# Tuning a nanobody against an extensin-like domain protein

The starting design is a 116-residue nanobody that sits against strands, loops and short helical stretches of its target, an extensin-like C-terminal domain-containing protein from Alphaproteobacteria. Every structure and binding effect described here is a computational prediction, not a measurement.

Target sequence: MLVLLLVSGVLYLGWDRFRAFEAEHPEYFPWTPLSLGDPVGAFTDDKLAALADDAPHCRSLLAKARTGDRPAPPRRLSEPACGYEDGIEIGSAEGTRLAYGRLVTSCPVAAALALWERETLQPAAQKHFGERVVAIDHFGSFSCRRLYGRDEGPFSEHATADAVDIAGFRMESGATIPIVRDWPGDGREARFLREVRDGACDLFRTVLSPDYNEAHADHFHFDMAAGRPAGWSMCR

Starting nanobody: QLQLVESGGGLVQAGGSMRLSCAASGTISVNAIGWHRQAPGKQRELVAKIVLGFTIYDDSVKGRFTISRDNTKNTVYLQMNSLKVEDTAVYYCAARPGGGPGWSYWGQGTQVTVSS

Co-folded model of the target and the binder:
Amino acid sequence: MLVLLLVSGVLYLGWDRFRAFEAEHPEYFPWTPLSLGDPVGAFTDDKLAALADDAPHCRSLLAKARTGDRPAPPRRLSEPACGYEDGIEIGSAEGTRLAYGRLVTSCPVAAALALWERETLQPAAQKHFGERVVAIDHFGSFSCRRLYGRDEGPFSEHATADAVDIAGFRMESGATIPIVRDWPGDGREARFLREVRDGACDLFRTVLSPDYNEAHADHFHFDMAAGRPAGWSMCR
Amino acid sequence: QLQLVESGGGLVQAGGSMRLSCAASGTISVNAIGWHRQAPGKQRELVAKIVLGFTIYDDSVKGRFTISRDNTKNTVYLQMNSLKVEDTAVYYCAARPGGGPGWSYWGQGTQVTVSS
């Protein structure tokens, strides 16, 4: 009798403490729901990639985060590898978003960008420059083309808007940090750019930078595709 | 579609100058445009490009070559000064559309021959 009550009490207290810890640190666990307000954790990239299979859930995350993003009209082409049904028009300087101008991405990319802005980009800007980023220069997302523009071979993740090419940053002061100019060397801007690239590796399945090859010498490529074995990401 | 047409190549003595032109026509906007070259027996290499208004040069041509753009004529130029025999190559104009790396549009090329 007494031993059973003590064991039951210990198990209850242990379960209660685990649930409290889980609620305090949802980012530590693969089974907790994603929230764009949570810190980035070891399973965040997997949870972001899984949003490709649940467009309504992905859109609700953006709405809860108050990004100002809106659904984009579907884009349908004769090439079956190209297009998207559930695109997101990034809210340029709306809600919590930076100024992107015109940009439409897949919802997983939009969600990853929102986390990247808050958890990586702005902290890095404050650390290195003592000011905020206010705008992002980019080379877009959707393009119906094969990798490197070849006539043969697999289609790029850009073909479904599941990638974005980041080209540079404009600071609150009006200063600009284009990747093509500022990536080389080891100065303050170069260290900022590398920190920003590295933080994206916790969020996107593929992150390519000027370190990867000459074709990427002037931008970062971020995509959410599982072009690797499941659970793998590429950070170069 | 985008079409690129080069002109201005030919024979020039070492130390001389030459200007290449690339006329662009079509409806596709591009994120980069520039010049590549391919010397006999070598791989095609980037010479110069314009990206976000910035000019980028291969180290072998810095200070000697200048890339520029005339937006009113939709034309890109490569001014080549102080030419060397090793600059001998077929020069190609190329453009990169948005949404990914890779030079997808190429001109036919123009031969530049630098004699000693």
């Amino acid at each position: 009798m007494l031993v059973l009550l003590l064991v039951s009490g210990v198990l209850y207290l242990g379960w209660d403490r685990f649930r409290a810890f889980e609620a305090e640190h949802p980012e530590y666990f693969p089974w907790t729901p994603l929230s764009l307000g949570d810190p980035v954790g070891a399973f965040t990239d997997d949870k972001l990639a899984a949003l490709a299979d649940d467009a309504p859930h992905c859109r609700s995350l953006l709405a809860k985060a108050r990004t100002g993003d809106r659904p984009a009209p579907p884009r349908r082409l004769s090439e079956p590898a190209c297009g998207y049904e559930d695109g997101i028009e990034i809210g340029s300087a709306e809600g919590t978003r930076l100024a992107y101008g015109r940009l439409v991405t897949s919802c997983p990319v939009a969600a990853a960008l929102a986390l990247w802005e808050r958890e990586t980009l702005q902290p890095a800007a404050q650390k290195h420059f003592g000011e905020r980023v206010v705008a992002i220069d980019h080379f877009g997302s959707f393009s119906c083309r094969r990798l490197y523009g070849r006539d043969e071979g697999p289609f790029s993740e850009h073909a479904t808007a599941d990638a974005v090419d980041i080209a540079g940053f404009r600071m609150e002061s009006g200063a600009t940090i284009p990747i093509v100019r500022d990536w080389p060397g080891d100065g303050r801007e170069a260290r900022f750019l590398r920190e920003v690239r590295d933080g994206a590796c916790d969020l996107f399945r593929t992150v390519l930078s000027p370190d990867y090859n000459e074709a990427h010498a002037d931008h970062f490529h971020f995509d959410m595709a599982a072009g690797r074995p499941a659970g793998w990401s590429m950070c170069r | 579609q985008l079409q690129l047409v080069e002109s201005g190549g030919g024979l020039v003595q070492a130390g001389g100058s030459m200007r290449l032109s690339c006329a662009a026509s079509g409806t596709i906007s591009v994120n980069a445009i520039g010049w590549h070259r391919q010397a006999p027996g070598k791989q095609r290499e980037l010479v110069a490009k314009i990206v976000l208004g910035f000019t980028i040069y291969d180290d072998s041509v810095k200070g000697r070559f200048t890339i520029s753009r005339d937006n009113t004529k939709n034309t890109v130029y490569l001014q080549m000064n102080s030419l060397k025999v090793e600059d001998t190559a077929v020069y190609y104009c190329a453009a990169r559309p948005g949404g990914g790396p890779g030079w997808s549009y190429w001109g036919q090329g123009t031969q530049v021959t630098v004699s000693s």

Residues are numbered sequentially along each chain, not by an antibody scheme. The binder's N31 in CDR1 and V51 and L52 in CDR2 gather around target F139, while binder F54 and I56 lie against the patch around target V180. Binder K49 and R96 form salt bridges with target D218. The binder's glycine-rich CDR3 hydrogen-bonds to target F139, R145 and D165, mostly through its backbone.

Each variant is compared with the reference, the best design so far, and a change is carried forward only if it improves on that design.

## 1. V to F at position 51

Binder V51, in CDR2, rests against target F139 and D218. When phenylalanine is introduced here, predicted binding is greatly weakened. The variant has no reliable pose, so its contacts are unknown, but a ring probably needs more room than this site offers.

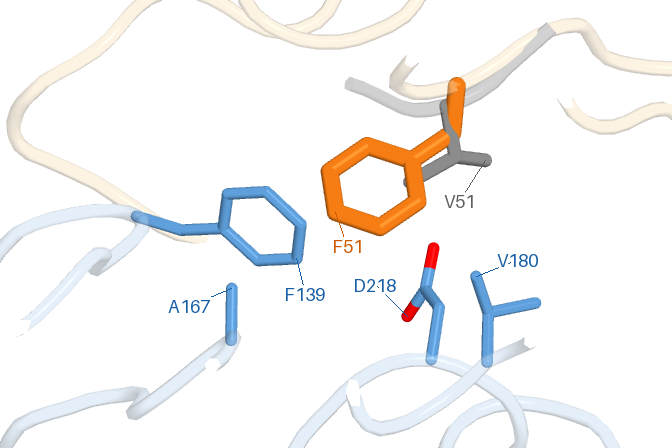
V to F at position 51, with the old side chain in gray, the new one in orange, and target F139, A167, V180 and D218 in blue. In every panel, a dashed line is a polar contact in that particular model; the text follows the consensus of the predictions, so the two can differ.

## 2. G to R at position 100

The backbone of binder G100, in CDR3, hydrogen-bonds to target R145 and D165. For the arginine variant, the computed result is a large loss in binding relative to the reference. The binder cannot be placed with confidence. A long, positive side chain may both crowd the loop and repel target R145.

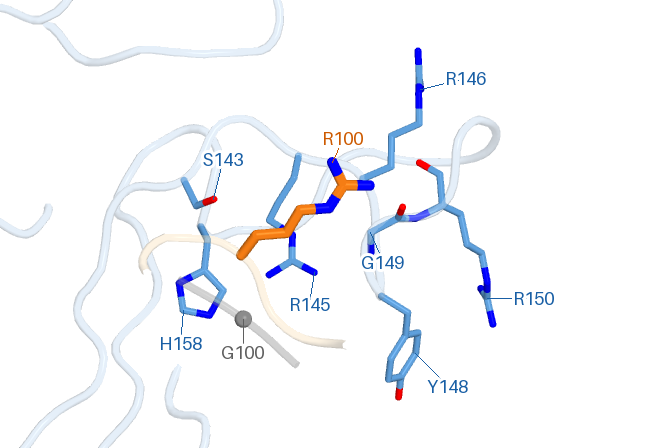
G to R at position 100, laid onto the reference pose, with target S143, R145, R146, Y148, G149, R150 and H158.

## 3. G to A at position 100

Alanine adds a methyl group to the same glycine beside target R145 and D165. Given this change, the binder is expected to bind worse. No dependable pose emerges. Since alanine is small and neutral, charge cannot be the whole problem here: the loop likely needs glycine's close approach or its unusual backbone angles.

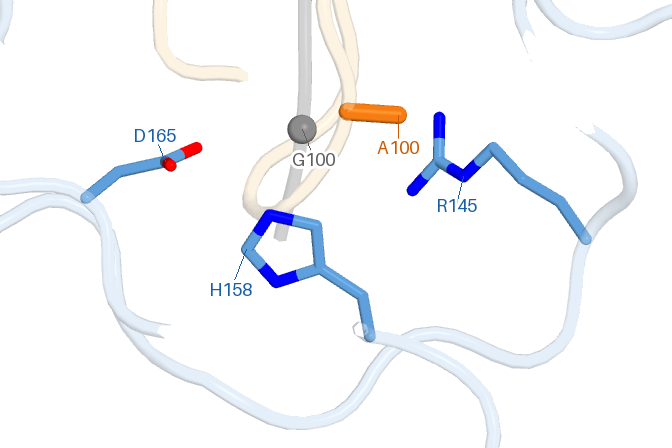
G to A at position 100, with target R145, H158 and D165.

## 4. V to K at position 51

Lysine puts a flexible, positive side chain where binder V51 meets target F139 and D218. Against the target, this variant is predicted to perform far worse than the reference. Its placement is uncertain. Any attraction to D218 is probably outweighed by the cost of fitting a long, charged group into a snug, partly nonpolar site.

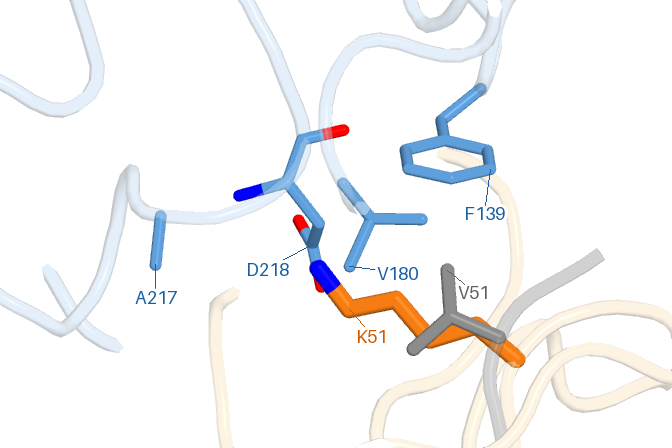
V to K at position 51, laid onto the reference pose, with target F139, V180, A217 and D218.

## 5. F to W at position 54

Binder F54, in CDR2, lies against target P178, V180 and R181. When tryptophan takes its place, modelled binding is essentially unchanged, so the reference keeps F54. The larger ring touches the same residues, suggesting that this patch accommodates extra aromatic surface without rewarding it.

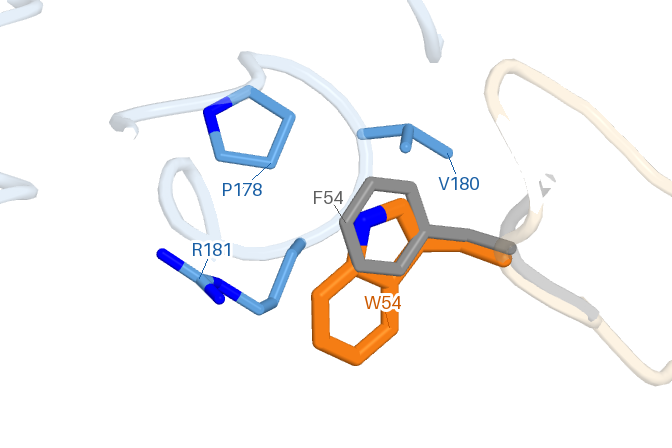
F to W at position 54, with target P178, V180 and R181.

## 6. N to Y at position 31

Binder N31, in CDR1, leans on target F139. For the tyrosine variant, the prediction is a loss in binding relative to the reference. Aromatic rings often pair well, but no trustworthy pose supports such a pairing here. Tyrosine may be too large for the space beside F139.

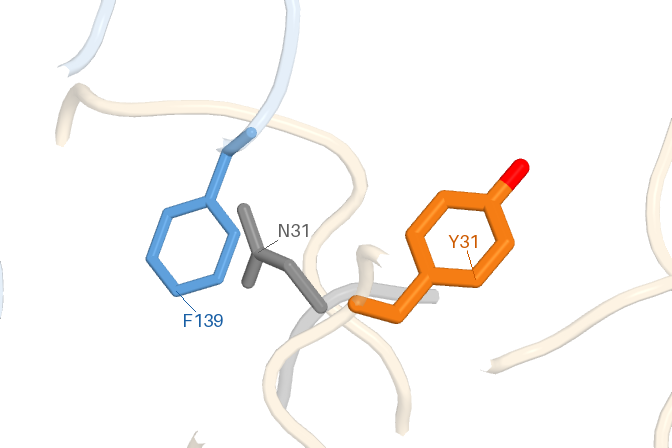
N to Y at position 31, with target F139.

## 7. G to K at position 100

Lysine replaces the binder glycine whose backbone bonds to target R145 and D165. With this change, the binder is predicted to bind worse. Its contacts cannot be assigned reliably. Arginine, alanine and lysine all lose ground, which suggests that having any side chain here disturbs the loop's fit.

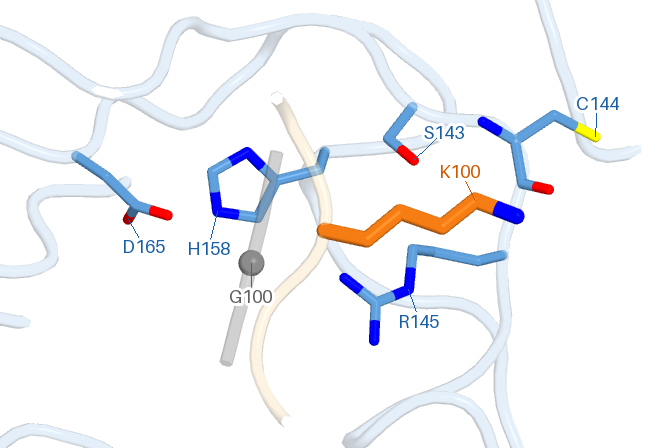
G to K at position 100, laid onto the reference pose, with target S143, C144, R145, H158 and D165.

## 8. P to F at position 101

Binder P101, in CDR3, nestles against target Y148 and A215, and its backbone hydrogen-bonds to target R145. The phenylalanine variant performs worse than the reference in predicted binding. It settles into no convincing pose. Proline restricts the backbone, so removing it may loosen an otherwise very flexible loop.

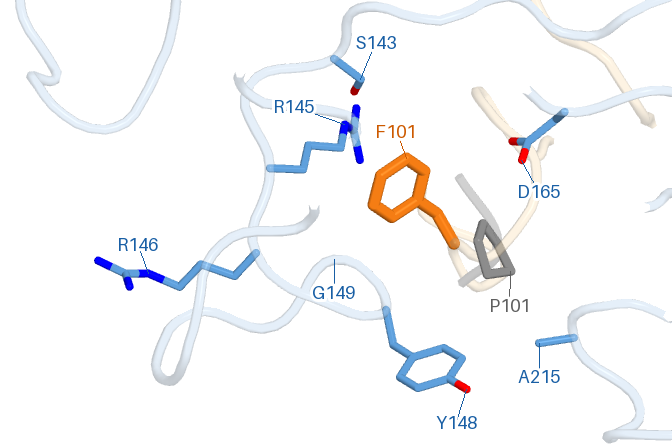
P to F at position 101, with target residues including R145, Y148, D165 and A215.

## 9. R to H at position 96

Binder R96, in CDR3, forms a salt bridge with target D218. When histidine is introduced, computed binding is weakened. The new geometry is unresolved, but histidine is shorter and mostly uncharged at neutral pH, so it probably cannot maintain the bridge.

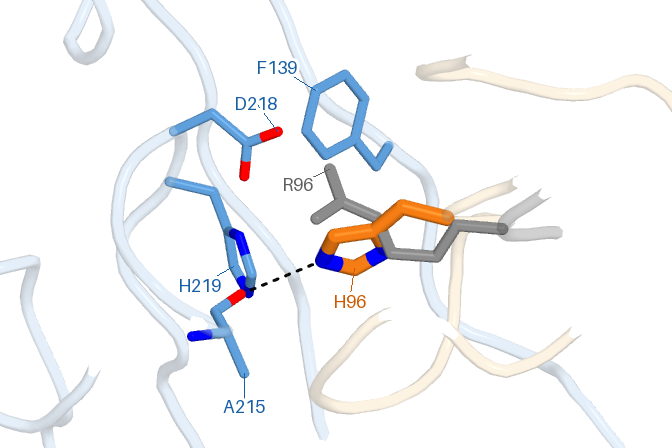
R to H at position 96, with target F139, A215, D218 and H219.

## 10. G to K at position 102

Binder G102, in CDR3, only grazes target R145 and Y148. For the lysine variant, the modelled result is a loss in binding. There is no firm pose to inspect, although repulsion between the new positive charge and target R145 is a plausible cause.

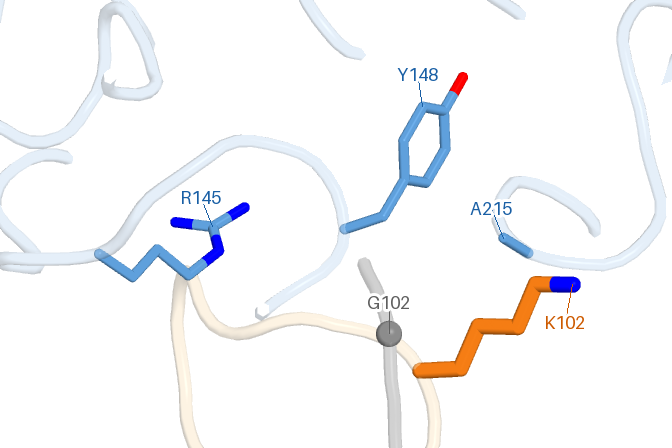
G to K at position 102, with target R145, Y148 and A215.

## 11. L to A at position 52

Binder L52, in CDR2, makes nonpolar contact with target F139 and A167. If it is shortened to alanine, the binder is expected to bind worse. The resulting arrangement is uncertain, but a methyl group likely cannot cover the hydrophobic surface that leucine reaches.

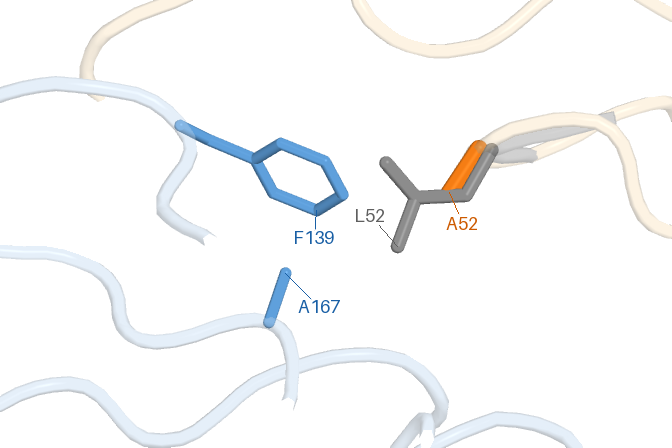
L to A at position 52, with target F139 and A167.

## 12. K to R at position 49

Binder K49, in CDR2, pairs with the negative charge of target D218. The arginine variant is predicted to perform on par with the reference, so K49 stays. R49 forms its salt bridge with target E214 instead, and exchanging one acidic partner for another appears to be an even trade.

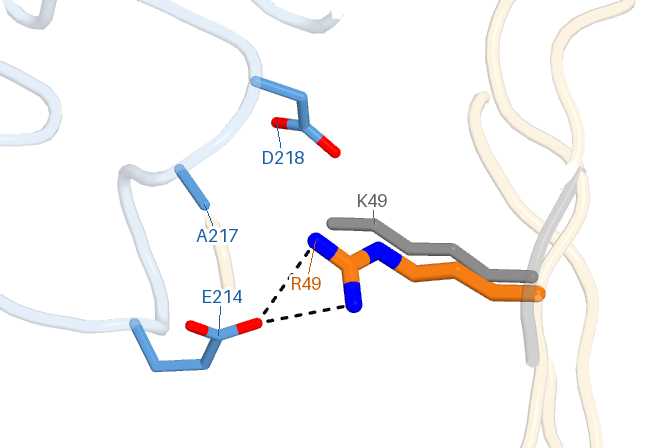
K to R at position 49, with target E214, A217 and D218.

## 13. P to W at position 101

Tryptophan replaces the binder proline that contacts target R145, Y148 and A215. When this change enters the reference, predicted binding is weakened. As with phenylalanine, no clear pose is found. Both results fit a need for proline's rigidity or its compactness, without distinguishing between them.

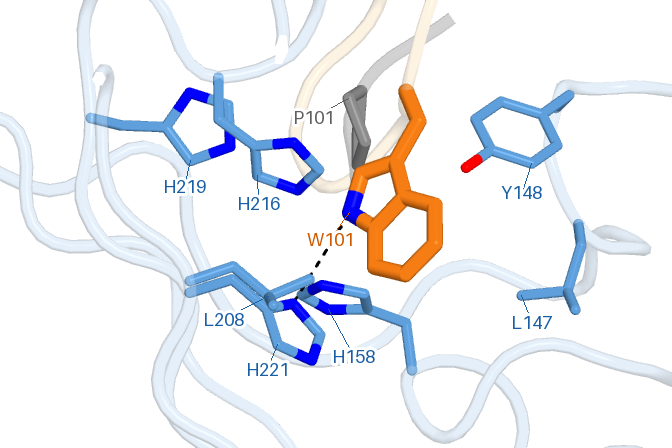
P to W at position 101, with target L147, Y148, H158, L208, H216, H219 and H221.

## 14. N to V at position 31

Valine puts a branched, nonpolar side chain where binder N31 touches target F139. The computed result is a gain in binding, and this variant becomes the reference. V31 still rests on F139. A compact hydrophobic group probably suits that ring better than a polar amide does, while avoiding tyrosine's bulk.

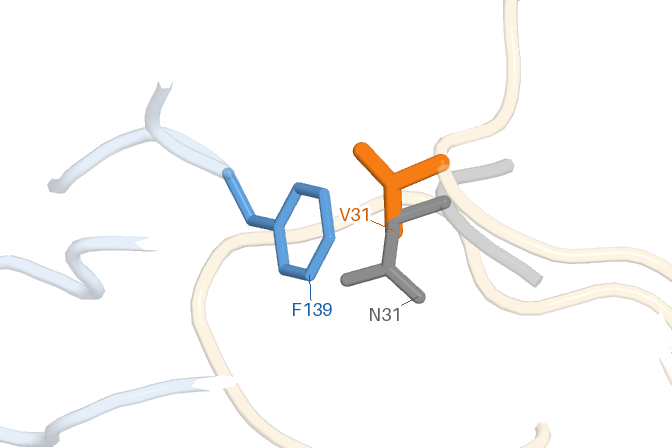
N to V at position 31, with target F139.

## 15. G to D at position 102

In the reference, which now carries V31, binder G102 lightly brushes target R145, Y148 and G149. Given aspartate here, the binder is expected to bind about as well as before, so G102 stays. D102 lies against target Y148 and hydrogen-bonds to the backbone of target G149, but binder P101 loses its contact with Y148. These effects may cancel. The contrast with lysine suggests that negative charge is easier to accommodate near target R145.

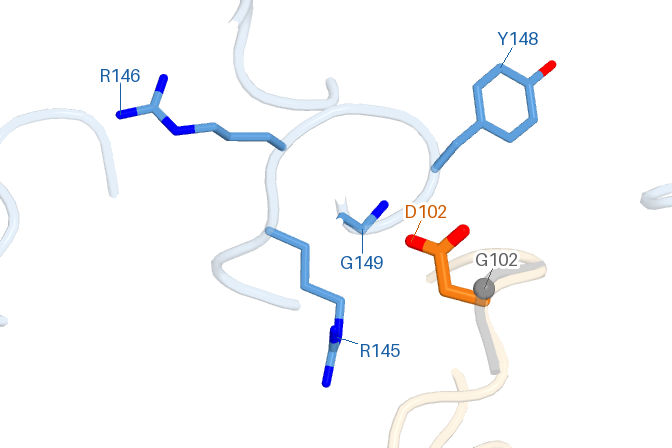
G to D at position 102, with target R145, R146, Y148 and G149.

## 16. F to L at position 54

Leucine replaces the binder ring that covers target P178, V180 and R181. Against the target, this variant is predicted to perform better than the reference, and the change is kept. L54 touches P178 and R181 but no longer V180. Elsewhere, binder V51 gains contact with target V180, and the backbone of binder G98 gains a hydrogen bond to target R145. The smaller side chain may let the binder settle in a way that neither phenylalanine nor tryptophan allows.

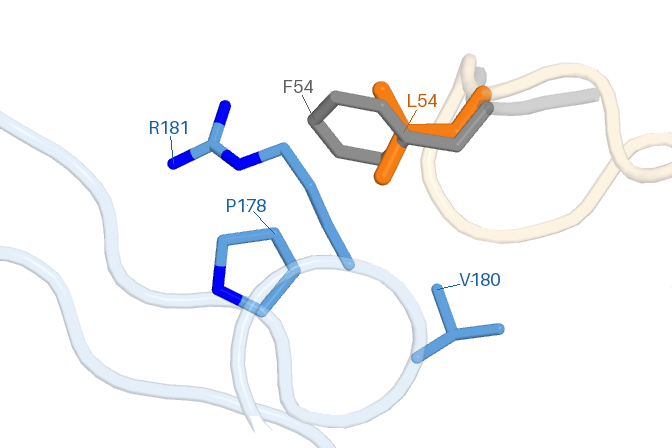
F to L at position 54, with target P178, V180 and R181.

## The final design and what the target favors

The best design combines N to V at position 31 with F to L at position 54. Its predicted binding is far better than that of the starting design, with moderate confidence in the modelled interface.

Final nanobody: QLQLVESGGGLVQAGGSMRLSCAASGTISVVAIGWHRQAPGKQRELVAKIVLGLTIYDDSVKGRFTISRDNTKNTVYLQMNSLKVEDTAVYYCAARPGGGPGWSYWGQGTQVTVSS

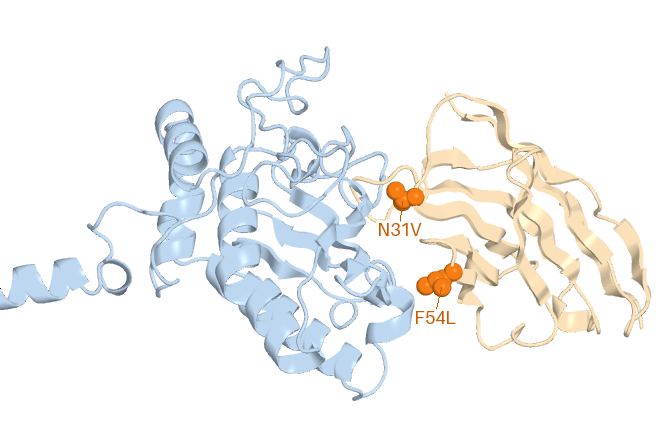
The final complex, with the target in pale blue, the binder in pale orange, and the changed side chains V31 and L54 as orange spheres.

The predictions favor closely fitted aliphatic side chains on the target's hydrophobic surface. Binder V31, V51 and L52 surround target F139, while V51, L54 and I56 cover the patch formed by target P178, V180 and R181. Size appears to matter in both directions: the aromatic rings tried at binder positions 31 and 51 are disfavored, as are lysine at 51 and alanine at 52. At 54, rings are tolerated but leucine does better.

For the polar contacts, the predictions favor long, positive side chains near target D218, with arginine at binder position 96 and either lysine or arginine at 49. Target R145 is held by the backbone of the binder's CDR3 glycines and by S104, while binder P101 rests on target Y148 and A215. The predicted preference in this loop is to keep G100 and P101, avoiding side chains at 100, large rings at 101 and positive charge at 102.